# Side-chain changes in an antibody Fv against a bacterial adrenodoxin-like protein

The target is a bacterial adrenodoxin-like protein: MPSVTFVSQNGVEKTYEAHEGETLLTLAHRNKVDLEGACEGSLACSTCHLIIDPEWYDKVELHNELSDEENDMLDLAFGLTETSRLGCQIVVTKELDGLRVMLPSETRNVSFAEKEE

The starting Fv, numbered sequentially along each chain, is: VH: QVQLVESGGGVVRPGRSLRLSCAASGFTISDYSMNWVRQAPGKGLEWVAYIYHLLGSAYYRDSVKGRFTISRDDSKNTLYLQMNSLRTEDTAVYYCARVYQTGLGRREFSNALDVWGLGTTVTVSS VL: DIVMTQSPLSLSVTPGEPASISCRSSQSLLKKYRPDSLDWYLQKPGHSPQLLIYLVSNRFSGVPDRFSGSGSGTEYTLKISRVEAEDVGVYYCMQSTLVRSTFGQGTKLEIK

Predicted starting complex, target first:
Amino acid sequence: MPSVTFVSQNGVEKTYEAHEGETLLTLAHRNKVDLEGACEGSLACSTCHLIIDPEWYDKVELHNELSDEENDMLDLAFGLTETSRLGCQIVVTKELDGLRVMLPSETRNVSFAEKEE
Amino acid sequence: QVQLVESGGGVVRPGRSLRLSCAASGFTISDYSMNWVRQAPGKGLEWVAYIYHLLGSAYYRDSVKGRFTISRDDSKNTLYLQMNSLRTEDTAVYYCARVYQTGLGRREFSNALDVWGLGTTVTVSS
Amino acid sequence: DIVMTQSPLSLSVTPGEPASISCRSSQSLLKKYRPDSLDWYLQKPGHSPQLLIYLVSNRFSGVPDRFSGSGSGTEYTLKISRVEAEDVGVYYCMQSTLVRSTFGQGTKLEIK
Repeated sequence: MPSVTFVSQNGVEKTYEAHEGETLLTLAHRNKVDLEGACEGSLACSTCHLIIDPEWYDKVELHNELSDEENDMLDLAFGLTETSRLGCQIVVTKELDGLRVMLPSETRNVSFAEKEE
Repeated sequence: QVQLVESGGGVVRPGRSLRLSCAASGFTISDYSMNWVRQAPGKGLEWVAYIYHLLGSAYYRDSVKGRFTISRDDSKNTLYLQMNSLRTEDTAVYYCARVYQTGLGRREFSNALDVWGLGTTVTVSS
Repeated sequence: DIVMTQSPLSLSVTPGEPASISCRSSQSLLKKYRPDSLDWYLQKPGHSPQLLIYLVSNRFSGVPDRFSGSGSGTEYTLKISRVEAEDVGVYYCMQSTLVRSTFGQGTKLEIK
């Protein structure tokens, strides 16, 4: 089973085992990683934004080509970087065993921004 | 008044260690990706190491990987290069350099180096 | 891994005349949706390098408009429309694709 490491902004790393063929968003949700996915992978939002470790970016791109639709949606993401992708668009395979990705913001910052009181 | 000042260079024998420092002023070092670039006497520029500001992940040219470590201390606003197992071919002036944060567009990411230090000289000889 | 090859390695220019420096990469630097990560630097004698052009054709702040950059893929050019005495030094191209930067070997510009 391929492993994926999620790095939070405070430097905490957590590694999970993925089922081949599931997306990073599905993996994150199944393990209760605090990654949003408001549109449930429909490419109608950018809330599943992840920063791919630059050493992994070409390999991710080779197996998960960046589409025009994803690229357009990424332009709406907060904290966009050169290696940003949407987690719902990255399918985990054996070739990605050991993949490292970063969460673009801490959960509590996102939660505060979404709270209406 | 954005400035980078390197220090810690010197003359050492092969196999020894040195730690270079790069003090930043006029900006917060943790907001920028940073590089070390070196220049051997009479030679061109050669990239050595990079640290990514968001992840803190580090990347190295192959010839120094496993021997050099780039790091930063945000409380001191300072970048470091720990150089172990030094070789004569590591003899150079070492510059630290800041990655330019362009304001042009969402997809116009630059790794260009907009601020360079004055350099510190490392000489490795027997 | 990406080798950057500059041409010429040295040139001598009469003040007021144009100069052209080329830079060729061993692999395509083309990026989907983004400009090529190709930059130009000048190192004046006795000084640290300074940024001239970033992302192929963008002049850095304070760089005179007689400097211009162009190219794509594997071929890039720096042009100086009218060389001045203060332009003396060594010019470097640099690619920085996915953070692993490599420089060209440099082009020394002298005044004739």

Every structure and outcome here is a computed prediction, and none is a measurement.

## Candidate 1: light-chain p.Arg34His

Light-chain Arg34, in CDR-L1, lies against target Glu82 and hydrogen-bonds to its backbone. With p.Arg34His in place, the target is predicted to be engaged about as well as by the parent sequence, here the starting Fv.

Histidine only grazes Glu82, so the arginine's hydrogen bond appears dispensable. The parent sequence stays as it is.

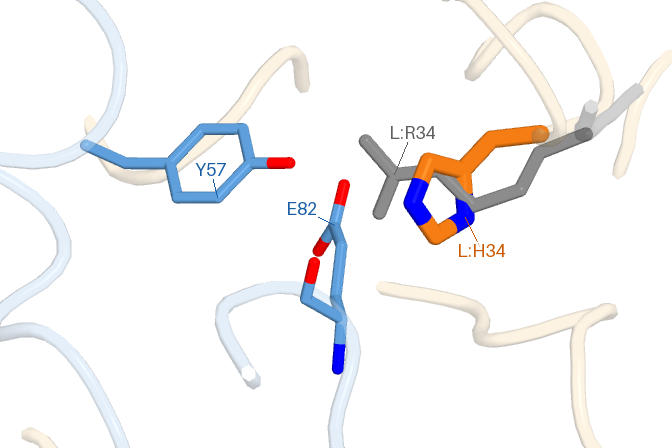
Light-chain p.Arg34His, with the old side chain in gray, the new one in orange, and target Tyr57 and Glu82 in blue. Only one of the repeated predictions is pictured each time, with dashes for its possible hydrogen bonds; the discussion ignores those that don't recur across predictions.

## Candidate 2: heavy-chain p.Leu55Met and p.Tyr59Met, light-chain p.Arg34His

In CDR-H2, heavy-chain Leu55 rests on target Met102, and heavy-chain Tyr59 on target Pro54. Both become methionine, while light-chain Arg34, beside target Glu82, again becomes histidine. This variant's affinity is estimated to be higher than that of the parent sequence, and all three changes carry forward.

Heavy-chain Met55 spreads across target Asp53, Val101 and Met102, and its backbone hydrogen-bonds to target Arg100. Heavy-chain Met59 meets target Glu55, and heavy-chain Ser57 gains a hydrogen bond to target Asp53, although light-chain Lys32 loses its salt bridge to target Glu65. Since the histidine alone is about neutral, a better-seated CDR-H2 is the likely explanation, but neither methionine can be credited separately.

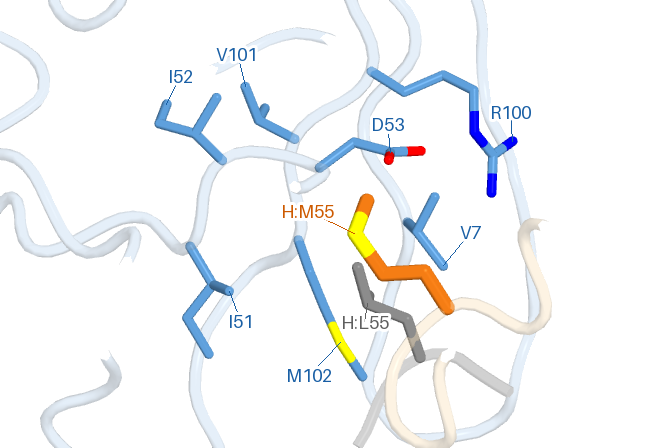
Heavy-chain p.Leu55Met among target residues including Asp53, Arg100, Val101 and Met102.

## Candidate 3: heavy-chain p.Met55Leu and p.Phe109Tyr, light-chain p.Leu30Glu

Heavy-chain Met55, on the target strand around Val101, reverts to leucine. Heavy-chain Phe109, which covers target Leu80, Thr81 and Glu82 from CDR-H3, becomes tyrosine, and light-chain Leu30, without a steady contact in CDR-L1, becomes glutamate. In the prediction these changes seem to hurt, and they are dropped.

The leucine touches target Ile51 and Met102 but lacks the backbone bond to target Arg100. The tyrosine loses target Leu80, and the glutamate finds no partner. Either loss could matter, as could adding negative charge near an acidic surface.

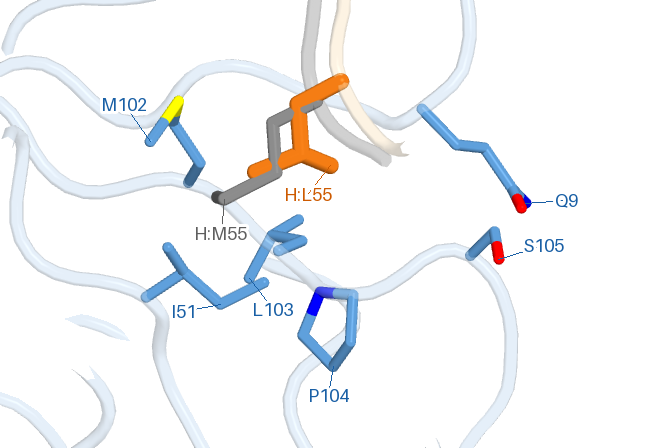
Heavy-chain p.Met55Leu near target Ile51 and Met102, with the old binder laid onto the new pose.

## Candidate 4: light-chain p.Tyr33Arg

Light-chain Tyr33, in CDR-L1, sits against target Leu66 and Asn71 and hydrogen-bonds to both the backbone and side chain of target Asp68. With arginine in its place, the modelled target is engaged worse than by the parent sequence, so tyrosine stays.

Arginine forms salt bridges with target Asp68 and Asp72, but the ring's packing is gone, as is the distant bond from heavy-chain Ser57 to target Asp53. Complementary charge apparently cannot replace the tyrosine's fit.

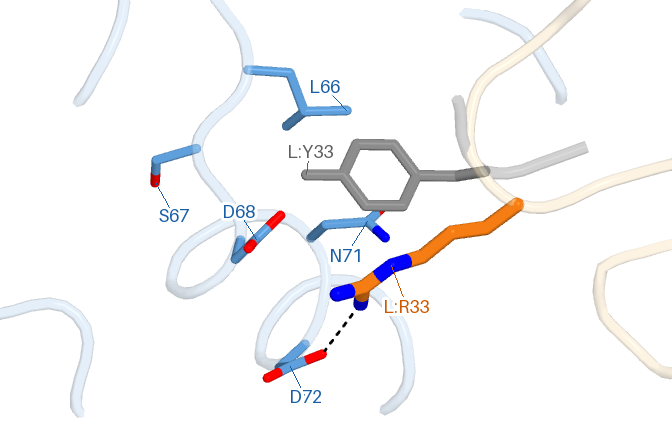
Light-chain p.Tyr33Arg beside target Leu66, Asp68, Asn71 and Asp72.

## Candidate 5: heavy-chain p.Leu54Ser

Heavy-chain Leu54, in CDR-H2, leans on the hydrophobic target residues Ile51 and Met102. The serine variant's affinity is estimated to be lower than that of the parent sequence, and it is set aside.

Serine only brushes target Gln9 and Ser105. The pose shifts, and heavy-chain Met55 comes away from target Asp53 and Val101. Leucine's shape may help keep this loop in register.

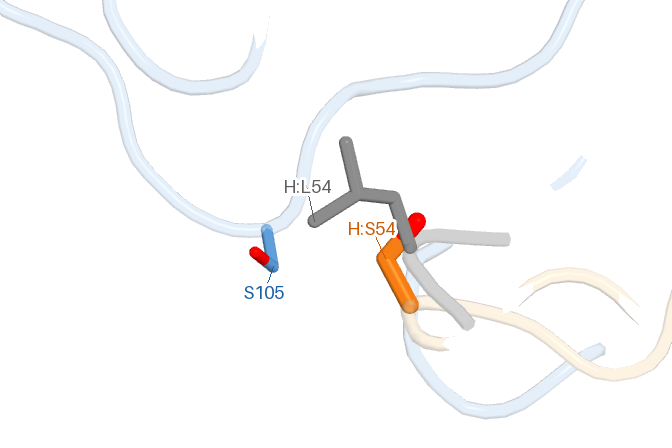
Heavy-chain p.Leu54Ser near target Ser105, with the old binder superposed on the new pose.

## Candidate 6: heavy-chain p.Tyr52His, p.Met55Phe and p.Gly103Leu

In CDR-H2, heavy-chain Tyr52 contacts target Pro54, while heavy-chain Met55 contacts target Asp53 and the strand from Arg100 to Met102. Heavy-chain Gly103, in CDR-H3, has no stable partner. Together the three changes seem to hurt predicted binding, and none is kept.

Histidine retains target Pro54, and the new leucine makes no lasting contact. Phenylalanine touches a broader patch, now including target Ile51 and Ile52, but loses the backbone bond to target Arg100. That loss may contribute, though this candidate cannot separate the effects.

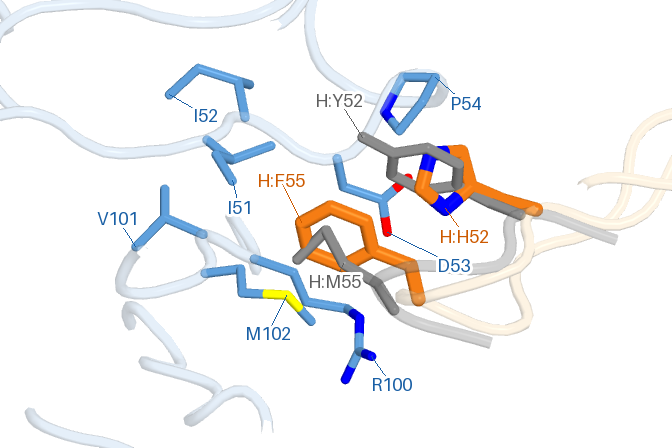
Heavy-chain p.Met55Phe and p.Tyr52His against target Ile51 to Pro54 and Arg100 to Met102.

## Candidate 7: light-chain p.Ser37Gln

Light-chain Ser37, in CDR-L1, makes only glancing contact with target Glu82. With glutamine there, the target is predicted to be engaged better than by the parent sequence, and the change carries forward.

Glutamine's own contact is just as marginal. Nearby, light-chain Lys31 switches its salt bridge from target Glu82 to Asp58, and light-chain Tyr33 picks up target Ser67. Across the interface, heavy-chain Leu54 loosens from target Ile51 and Met102. The benefit may be indirect, through a resettling of CDR-L1.

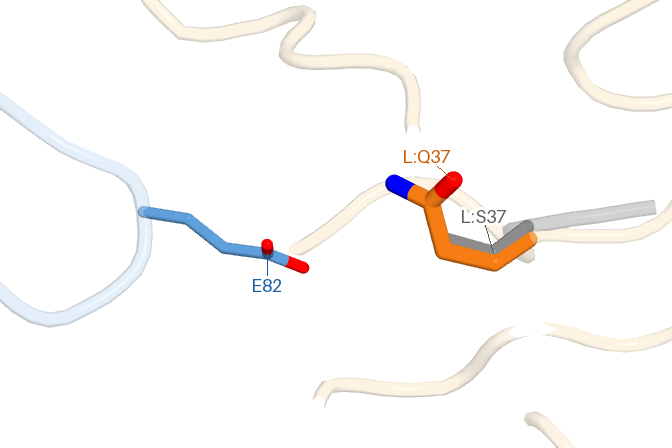
Light-chain p.Ser37Gln beside target Glu82.

## Candidate 8: heavy-chain p.Leu54Met

Heavy-chain Leu54 now only skims target Ile51, Thr81 and Met102. The methionine variant's estimated affinity is lower than that of the parent sequence, so leucine remains.

As with serine, the pose shifts and the side chain ends up just within reach of target Gln9 and Ser105. Heavy-chain Met55 loses its packing against target Asp53 and Arg100. Hydrophobicity alone seems insufficient, which points to leucine's branched shape.

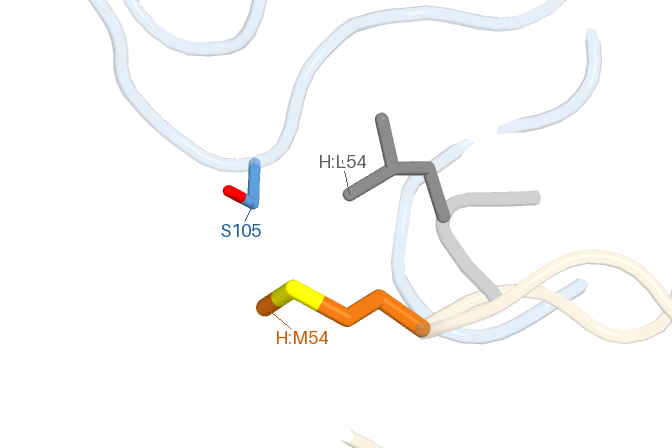
Heavy-chain p.Leu54Met near target Ser105, with the old binder overlaid on the new pose.

## Candidate 9: light-chain p.His34Ala

In the current parent sequence, light-chain His34 hydrogen-bonds to target Tyr57 and nestles against both that ring and target Glu82. Trimming it to alanine seems to hurt in the model, and histidine is retained.

Alanine makes no steady contact, and light-chain Lys31 loses its salt bridge to target Asp58. Given that arginine and histidine fared similarly, this position probably needs a polar side chain long enough to reach the target.

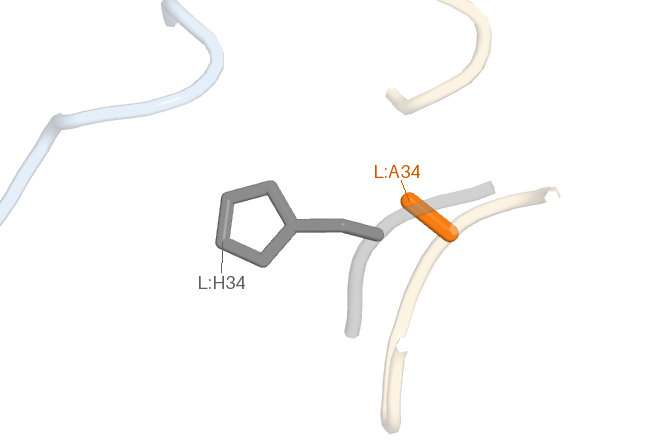
Light-chain p.His34Ala, with the old binder laid onto the new pose and no target residue close enough to draw.

## Candidate 10: light-chain p.Arg100Ser

Light-chain Arg100, in CDR-L3, has no persistent contact with the target. With serine in place, the target is computed to be engaged better than by the parent sequence, and the change is kept.

Serine has no such contact either, so local contacts do not explain the result. Elsewhere, heavy-chain Leu54 regains target Met102, heavy-chain Met59 reaches target Pro54, and the backbone bond from heavy-chain Met55 to target Arg100, which had lapsed, returns. Removing a bulky charged group may let CDR-H2 settle.

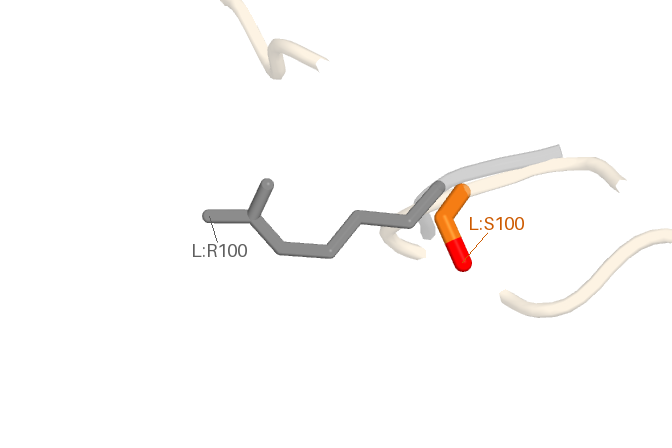
Light-chain p.Arg100Ser, with no target residue near enough to show.

## Candidate 11: heavy-chain p.Met55Phe

Heavy-chain Met55 lies across target Asp53, Arg100, Val101 and Met102, with its backbone bonded to that arginine. With phenylalanine as the only change, affinity is estimated to be lower than that of the parent sequence, and methionine stays.

The ring adds target Val7, Ile51, Ile52 and Pro54, yet once more the backbone bond disappears. In CDR-H3, heavy-chain Arg106 takes over target Asn71 from heavy-chain Arg107. Flexible, unbranched methionine probably permits a backbone approach that neither phenylalanine nor leucine allows.

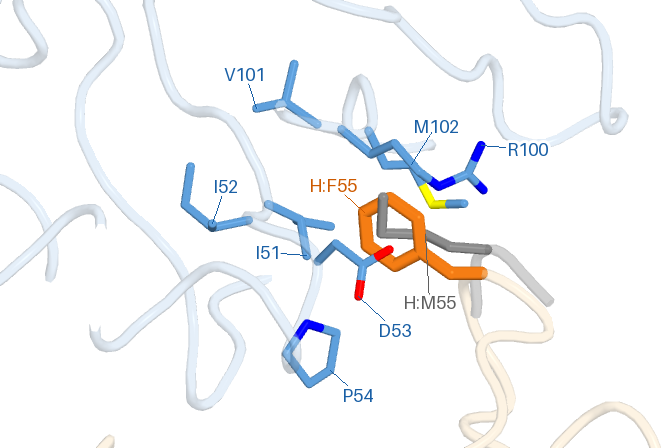
Heavy-chain p.Met55Phe with target Ile51 to Pro54 and Arg100 to Met102.

## Candidate 12: heavy-chain p.Arg107Asn and p.Phe109Gly, light-chain p.Gln37Tyr

Heavy-chain Arg107 forms a salt bridge with target Asp75, hydrogen-bonds to target Asn71 and lies along target Leu80. Heavy-chain Phe109 covers target Leu80 to Glu82, and light-chain Gln37 just reaches that glutamate. The combined changes seem to hurt modelled binding and are discarded.

Neither new heavy-chain residue holds the target, and the tyrosine stays peripheral. Heavy-chain Asn111 also loses its hydrogen bond to target Glu82. Stripping large side chains from CDR-H3 is the likely cost.

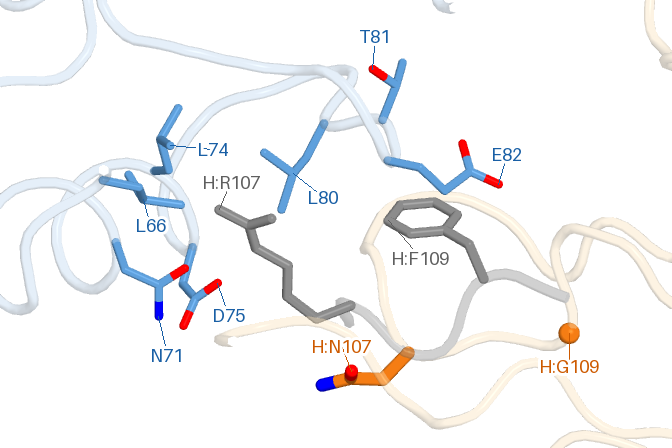
Heavy-chain p.Arg107Asn and p.Phe109Gly facing target Asn71, Asp75 and Leu80 to Glu82.

## Candidate 13: heavy-chain p.Arg107Val and p.Phe109Asn, light-chain p.Tyr33Gln

These changes replace heavy-chain Arg107, paired with target Asp75; heavy-chain Phe109, over target Leu80 to Glu82; and light-chain Tyr33, against target Leu66 to Asp68 and Asn71. With all three in place, predicted engagement is far worse than for the parent sequence, which stands.

Valine has no stable contact, asparagine scarcely meets the loop that phenylalanine covered, and glutamine keeps only target Asn71. Light-chain Lys31 and His34 also let go of target Tyr57. The large drop plausibly comes from weakening CDR-H3 and CDR-L1 at once.

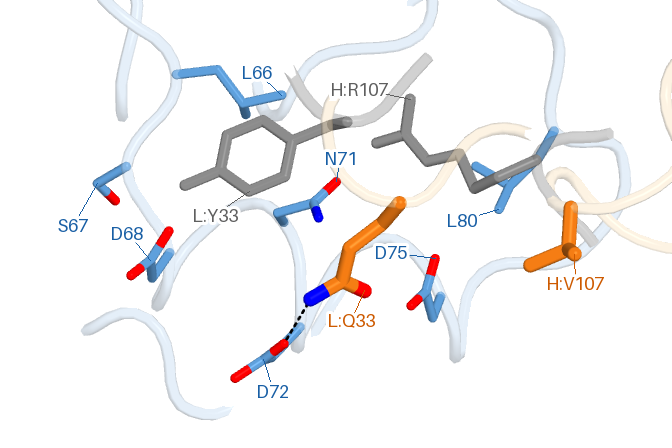
Light-chain p.Tyr33Gln and heavy-chain p.Arg107Val near target Leu66, Asp68, Asn71, Asp75 and Leu80.

## Candidate 14: heavy-chain p.Arg107Leu, light-chain p.Lys32Arg and p.Tyr33Asn

Heavy-chain Arg107 engages target Asn71, Asp75 and Leu80. In CDR-L1, light-chain Lys32 hovers at the edge of target Glu65 and Asp68, while light-chain Tyr33 hydrogen-bonds to that aspartate. The variant's affinity is estimated to be lower than that of the parent sequence, and it is not adopted.

The new arginine forms salt bridges with target Glu65 and Asp68. Asparagine bonds to the backbone of target Leu66 but gives up target Asp68, and leucine merely brushes target Asn71. The added charge pairs apparently do not repay what is lost.

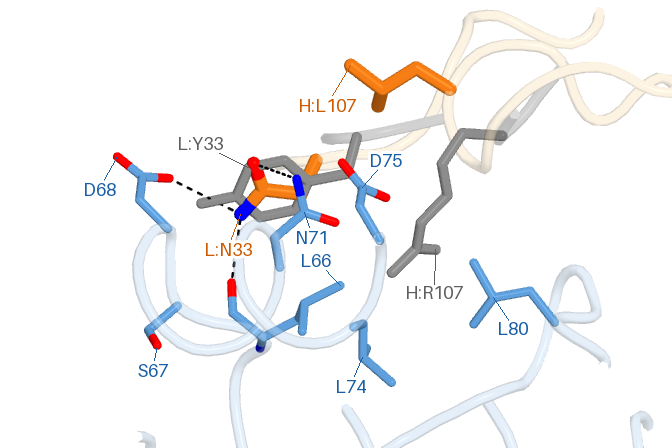
Light-chain p.Tyr33Asn and heavy-chain p.Arg107Leu near target Leu66, Asp68, Asn71 and Asp75.

## The final design and what the target favors

The best design is candidate 10, predicted to bind far better than the starting Fv. It carries heavy-chain p.Leu55Met and p.Tyr59Met with light-chain p.Arg34His, p.Ser37Gln and p.Arg100Ser.

Its sequence is: VH: QVQLVESGGGVVRPGRSLRLSCAASGFTISDYSMNWVRQAPGKGLEWVAYIYHLMGSAMYRDSVKGRFTISRDDSKNTLYLQMNSLRTEDTAVYYCARVYQTGLGRREFSNALDVWGLGTTVTVSS VL: DIVMTQSPLSLSVTPGEPASISCRSSQSLLKKYHPDQLDWYLQKPGHSPQLLIYLVSNRFSGVPDRFSGSGSGTEYTLKISRVEAEDVGVYYCMQSTLVSSTFGQGTKLEIK

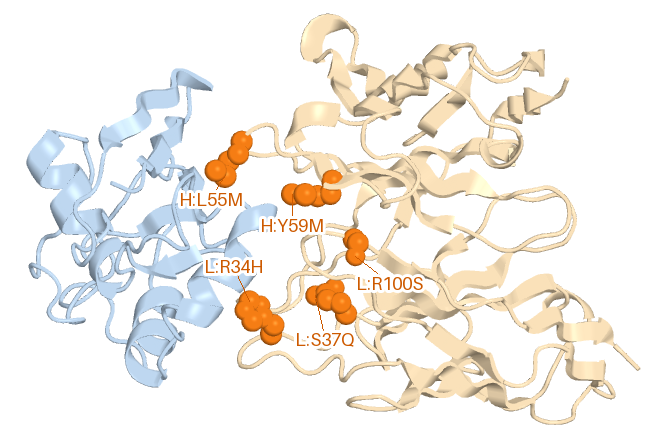
The final complex, with the target in pale blue, the binder in pale orange and side chains that differ from the start as orange spheres.

Against the target strands bearing Ile51 and Met102, the predictions favor a closely fitted CDR-H2: branched leucine at heavy-chain 54 and flexible methionine at 55, accompanied by heavy-chain Ser57 and Met59. In CDR-H3, they favor heavy-chain Arg107 facing target Asn71 and Asp75, and heavy-chain Phe109 over target Leu80 to Glu82, although these two were only changed in combinations.

On the light chain, they favor Tyr33, which both packs and hydrogen-bonds around target Asp68, and a polar residue such as His34 that reaches target Tyr57 or Glu82. Light-chain Gln37 and Ser100 appear to help indirectly, so positions with little contact deserve attention too.

The predictions argue against replacing heavy-chain Leu54 with serine or methionine, putting phenylalanine at heavy-chain 55, or shortening the main contact residues of CDR-H3 and CDR-L1. Even on this acidic surface, they favor keeping a well-fitted side chain over trading it for new salt bridges.